Engineer: The target is a bacterial four helix bundle protein: MKSESVKELESKRERNKGYHKLILWQKAREFLKLVYKYSEKFPKSEEYVLKSQLRRAAISVVFNIVEGYRRSTTKEFIRFLNISGASLTEVEACIEIATDLGYFTLADYRLLEERRVEIEIILFFFEKSLRKKL

The starting binder is a nanobody: EVQLVESGGGVVQPGGSLRLSCAASGFTLSNKVLYWYRQAAGIERELIASIFFTGSTTYVDSVKGRFTISRDNSENTMYLQMNSLRAEDTGLYYCAAGDILIIDPDLDYWGQGTLVTVSS

Backbone model:
Amino acid sequence: MKSESVKELESKRERNKGYHKLILWQKAREFLKLVYKYSEKFPKSEEYVLKSQLRRAAISVVFNIVEGYRRSTTKEFIRFLNISGASLTEVEACIEIATDLGYFTLADYRLLEERRVEIEIILFFFEKSLRKKL
Amino acid sequence: EVQLVESGGGVVQPGGSLRLSCAASGFTLSNKVLYWYRQAAGIERELIASIFFTGSTTYVDSVKGRFTISRDNSENTMYLQMNSLRAEDTGLYYCAAGDILIIDPDLDYWGQGTLVTVSS
């Protein structure tokens, strides 16, 4: 039989993870996995430069969705989603640079860019949906 | 009034092909996430393929490379092309359409199912 404190933690955990139902979160999380997979191709010289920068930008997309979800007002949620959007633009620049430098093939670039644009489109509609609540 | 209707099920031999259709009436598919599920006898309904409104697709490993989900927004219809069919593909196939922002199967539109039987 689970203790009372374990039951409380499980209930709190379930409430706090409502963002898992957001398609925006699901797509951003899967994109983050792709960024990690494809950036393994980067040479060691990029470990703390382009590789780090690309991964941090992709992490920021996900983290700001989650942070914004927890805000008490819809207006604040939208502000965090705008930060996620800015991070997607940084990702765009990073994958273009990686391709220009020959770290990504054109096929790699097309896959990553298609997924990035998909998140931008979902973000746009999600923000539009939230603004109807204002 | 609001319906999803599957068609194209039938009996086929192993290695054969079928194309399932899912036509919507009373609402438009173009702004939905579209799904195919299957249910074999004695097993829970499983998601096997999805196509997002952007065109990106996802498949479970057991059908990847053999099945292709597609949509035709002008006909308000989606399809499942099933190639290299196996006995374990036998089951009732359902289409579903869900919101592009929130995952909630209770709010999705569901078809009635179409039977696919793979036997010699």

With residues numbered sequentially along each chain, how does it sit?

Analyst: The structures and binding effects, however plausible, are computed rather than measured. In the binder's CDR2, F52 rests against target I23 and K27, and F53 against target I121, I122 and F125. Binder T54 and S56 hydrogen-bond to target E118, with S56 also reaching target K27.

In CDR3, L101 and I103 form backbone-to-backbone hydrogen bonds with target I23 and K21, respectively. L101 also meets target F125 and F126, while I103 lies against target K21, I23 and Q26.

Engineer: What happens if the binder takes T to S at position 54, S to G at 56 and I to Q at 102?

Analyst: It is predicted to bind far more weakly, with no reliable placement. Glycine removes the hydroxyl that bonds to target K27 and E118, and serine lacks threonine's methyl group. Either loss could matter, as could the CDR3 edit.

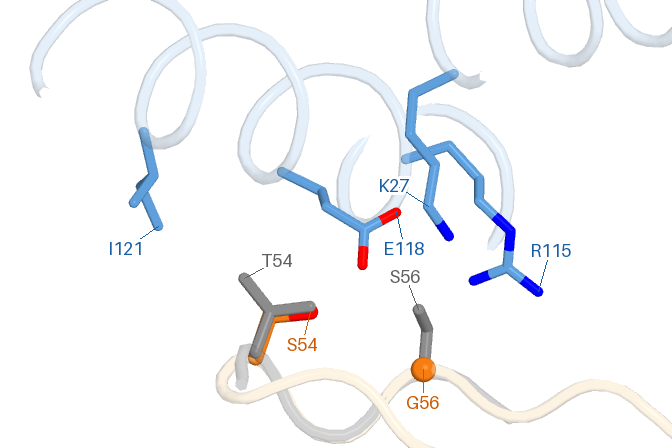
Binder T to S at 54 and S to G at 56, overlaid on the earlier pose, with old side chains gray, new ones orange and target K27, R115, E118 and I121 blue. Each close-up shows one of several predicted models, with close polar atoms joined by dashes; some don't hold up in repeat predictions, and the text doesn't count them.

Engineer: From the start again, what about I to W at position 100, L to F at 101 and I to E at 102?

Analyst: That comes out far behind in the prediction. Binder I100 and I102 only graze the target, around its I23. Added bulk and charge might disturb CDR3's shape, but the new contacts are uncertain and no single edit can be blamed.

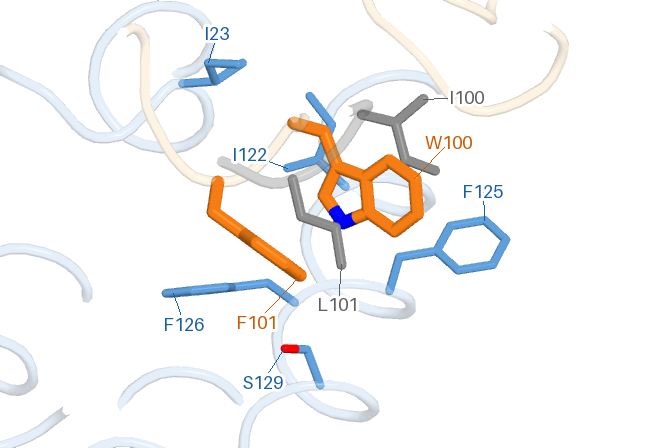
Binder L to F at 101 and I to W at 100, with target I23, F125 and F126.

Engineer: And L to V at position 101 with I to Q at 102?

Analyst: The calculation strongly disfavors it and finds no dependable pose. Valine is shorter than leucine and may reach target F125 and F126 poorly, while glutamine makes a lightly contacting position polar.

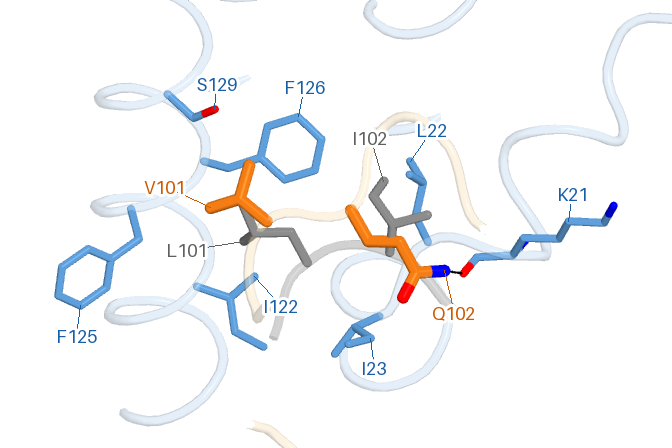
Binder L to V at 101 and I to Q at 102, with target K21, I23, F125 and F126.

Engineer: How about T to N at position 54 and I to D at 102?

Analyst: The pair is predicted to be very damaging, leaving the placement unresolved. Asparagine may not reproduce threonine's hydrogen bond to target E118, and aspartate brings charge near the target's hydrophobic L22 and I23.

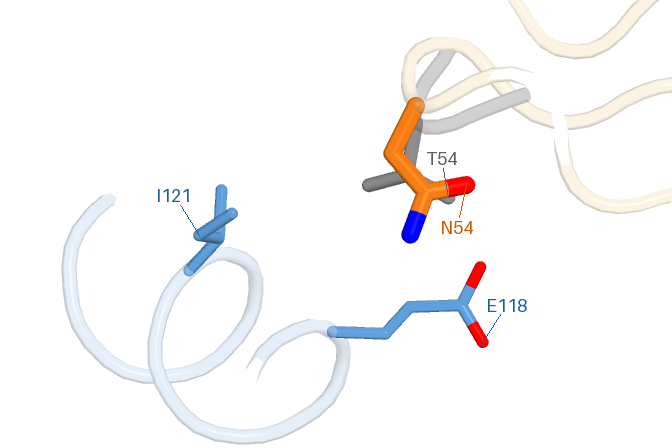
Binder T to N at 54, overlaid on the earlier pose, with target E118 and I121.

Engineer: What of T to R at position 54 with L to I at 101?

Analyst: Much weaker binding is predicted. Arginine could in principle pair with target E118, but no trustworthy pose supports that. Its length may not suit threonine's place, or isoleucine's branching may fit target F125 and F126 less well.

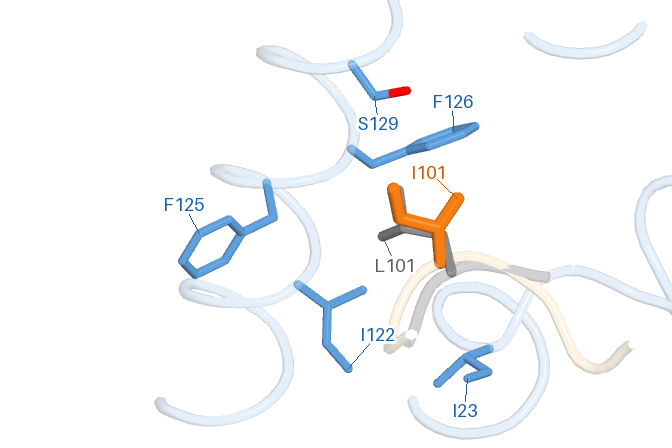
Binder L to I at 101, with target I23, F125 and F126.

Engineer: Suppose we combine D to M at position 99, I to W at 100 and L to V at 101?

Analyst: This design falls far behind in the prediction, without a clear binding mode. It enlarges two residues that skim target I23 and shortens the one meeting target F125 and F126, possibly upsetting CDR3's fit.

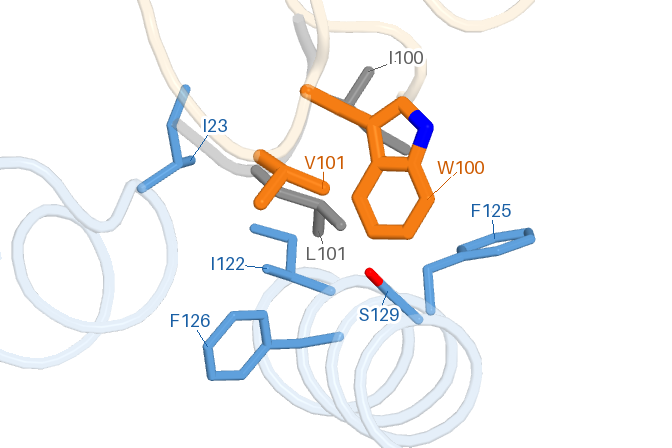
Binder L to V at 101 and I to W at 100, overlaid on the earlier pose, with target I23, F125 and F126.

Engineer: And T to N at position 58 with D to S at 99?

Analyst: It is heavily disfavored by the calculation, which cannot place it reliably. Binder T58, in CDR2, has no persistent contact and D99 only brushes target I23, so the contacts don't explain this.

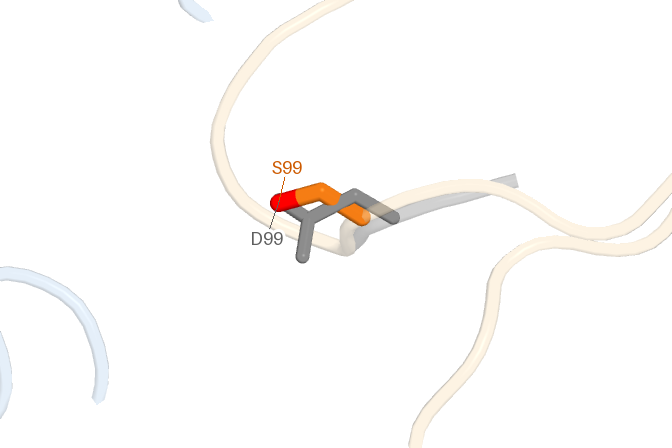
Binder D to S at 99, with no target residue near enough to draw.

Engineer: What about L to G at position 101 and I to V at 103?

Analyst: That is predicted to bind much more weakly, in an uncertain pose. Both residues supplying CDR3's backbone hydrogen bonds lose hydrophobic surface, and glycine's flexibility may also loosen the loop.

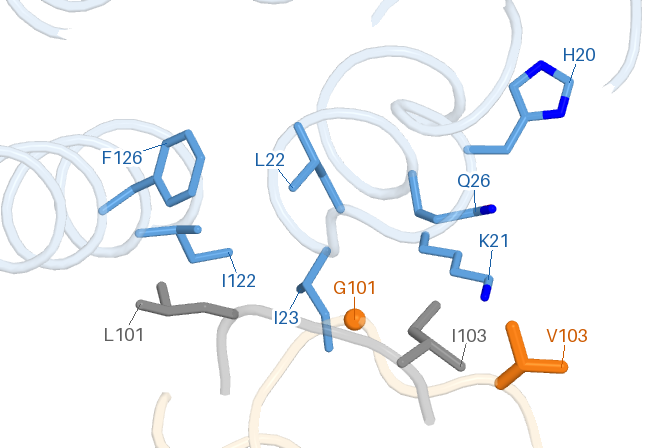
Binder L to G at 101 and I to V at 103, overlaid on the earlier pose, with target K21, I23, Q26 and F126.

Engineer: How do T to S at position 28, D to S at 99 and L to Y at 107 fare?

Analyst: They are predicted to be tolerated, about level with the start, which remains the current lead. Binder positions 28, in CDR1, and 107, in CDR3, have no lasting contact before or after, and S99 still brushes target I23. Elsewhere, binder F53 loses its contact with target F125, and binder S56 its bond to target K27. Since S99 is acceptable here, the earlier setback involving it may stem from N58 or their combination.

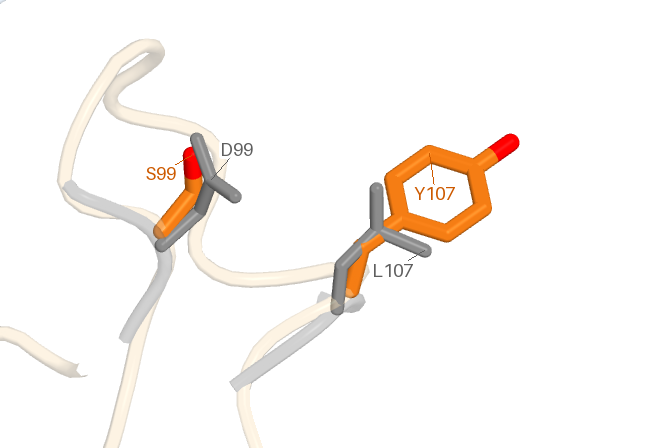
Binder D to S at 99 and L to Y at 107, with no target residue near enough to draw.

Engineer: What follows from F to Y at position 52 and I to N at 100?

Analyst: The design comes out far behind in the prediction, and its contacts are unclear. Tyrosine adds a hydroxyl to the ring lying against target I23 and K27, while asparagine puts an amide near target I23 and F125. This largely nonpolar surface may not welcome them.

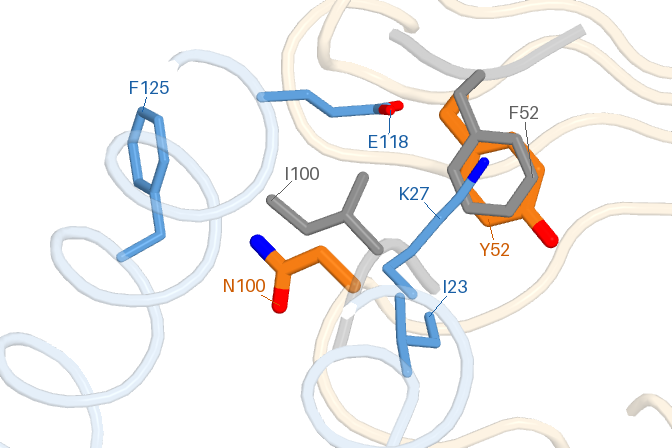
Binder F to Y at 52 and I to N at 100, with target I23, K27, E118 and F125.

Engineer: And V to W at position 33, F to N at 52 and F to V at 53?

Analyst: These are predicted to be severely damaging, with no convincing pose. CDR2 gives up both rings covering target I23, I121, I122 and F125, probably sacrificing packing. In CDR1, tryptophan might crowd a spot where valine just reaches target I23.

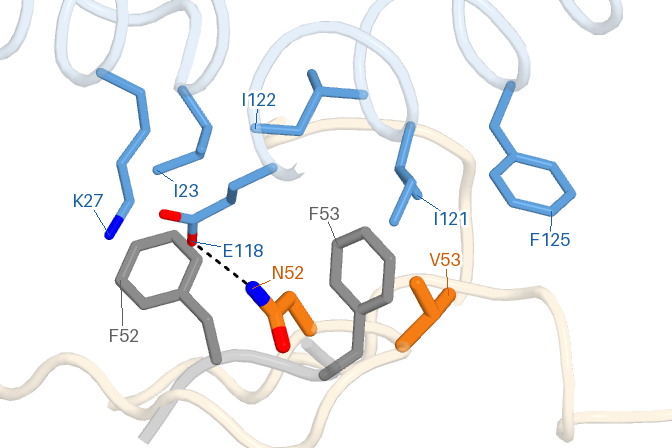
Binder F to N at 52 and F to V at 53, with target I23, K27, I121, I122 and F125.

Engineer: What about F to E at position 52, F to L at 53 and I to T at 103?

Analyst: The calculation disfavors this sharply and leaves the pose in doubt. Glutamate might attract target K27, but would also put charge beside target I23. Leucine and threonine offer less hydrophobic surface than their predecessors, so all three could contribute.

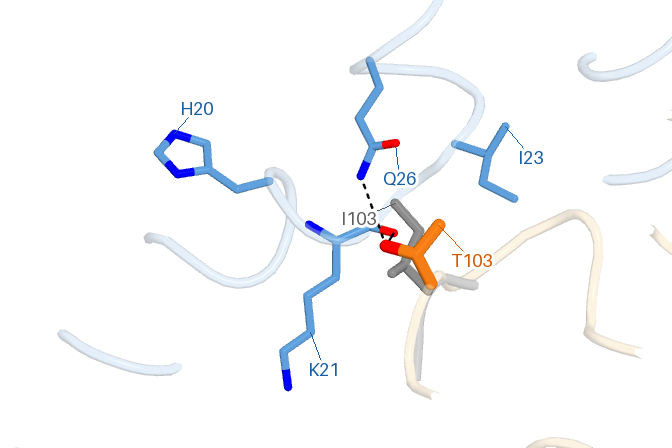
Binder I to T at 103, with target H20, K21, I23 and Q26.

Engineer: How about D to E at position 99 with I to V at 103?

Analyst: Binding is predicted to be far weaker, with no settled placement. Valine may pack less fully against target K21, I23 and Q26, but the contacts hardly explain so large an effect from conservative edits.

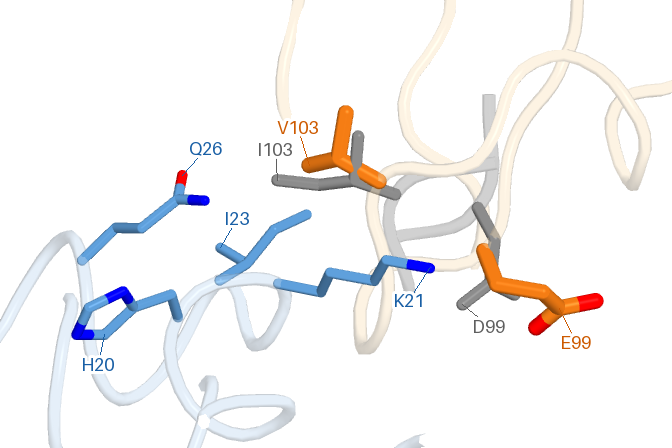
Binder I to V at 103 and D to E at 99, with target H20, K21, I23 and Q26.

Engineer: And I to P at position 100 with L to F at 101?

Analyst: This design is predicted to bind far more tightly and becomes the current lead. Binder F101 keeps the backbone bond to target I23 and the packing against target F125 and F126, and adds target S129. Binder P100 still grazes target I23, but no longer F125. The pose shifts: binder T54 gains target I122, binder F53 loses target I121, and binder I103 stops packing against target K21 and Q26.

Phenylalanine plausibly suits the target's aromatic patch, and proline may stiffen the loop in a useful shape. F101 also appears in the disfavored design with W100 and E102, so its neighbors seem to matter, and the credit belongs to the pair.

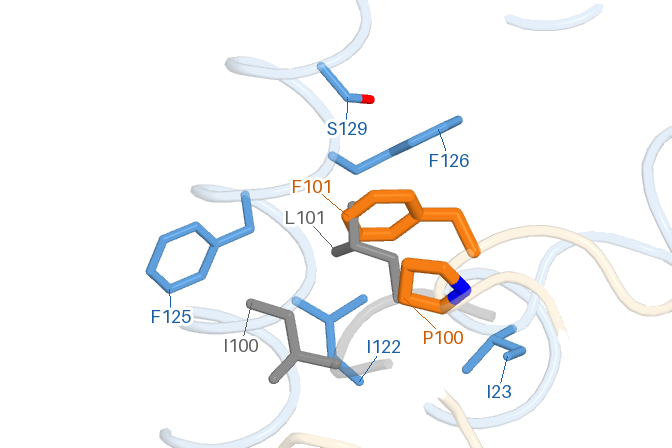
Binder L to F at 101 and I to P at 100, with target I23, F125, F126 and S129.

Engineer: On that lead, what about K to R at position 32, T to D at 58 and L to D at 107?

Analyst: They are favored by the calculation, and this becomes the current lead. None of these positions, one in each CDR, contacts the target consistently before or after. The added negative charge might complement the lysine-rich target at a distance, but direct contacts don't explain the gain.

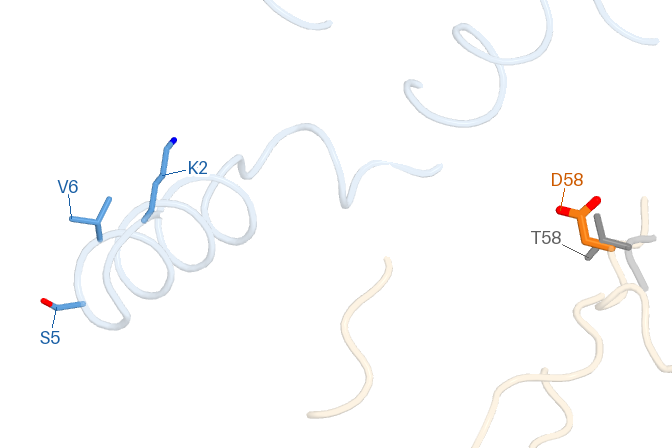
Binder T to D at 58, with target K2, S5 and V6.

Engineer: Which design is best overall?

Analyst: The one carrying R32, D58, P100, F101 and D107 comes out far ahead of the start in the prediction, with a confidently modelled interface: EVQLVESGGGVVQPGGSLRLSCAASGFTLSNRVLYWYRQAAGIERELIASIFFTGSTDYVDSVKGRFTISRDNSENTMYLQMNSLRAEDTGLYYCAAGDPFIIDPDDDYWGQGTLVTVSS

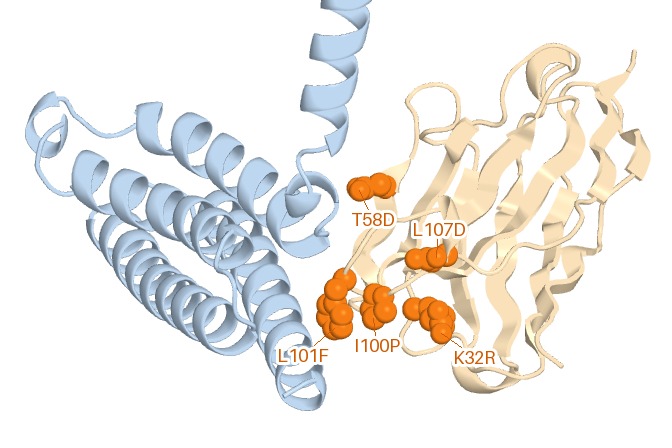
The whole final complex, with the target pale blue, the binder pale orange and side chains differing from the start as orange spheres.

Engineer: So what does this target want from a binder?

Analyst: The predictions favor hydrophobic packing bordered by hydrogen bonds. In CDR2, that means phenylalanines at 52 and 53 against target I23, K27, I122 and F125, and small hydroxyl side chains at 54 and 56 for target E118. Binder V33 and I103 also cover target I23. In CDR3, they favor P100 together with F101, whose ring meets target F125, F126 and S129, while the loop keeps its backbone bonds to target I23 and K21.

They disfavor designs that shrink the hydrophobic anchors or make them polar, replace the binder's T54 or S56, or put polar residues at its position 102. Those edits all come in combinations, so each caution is an inference.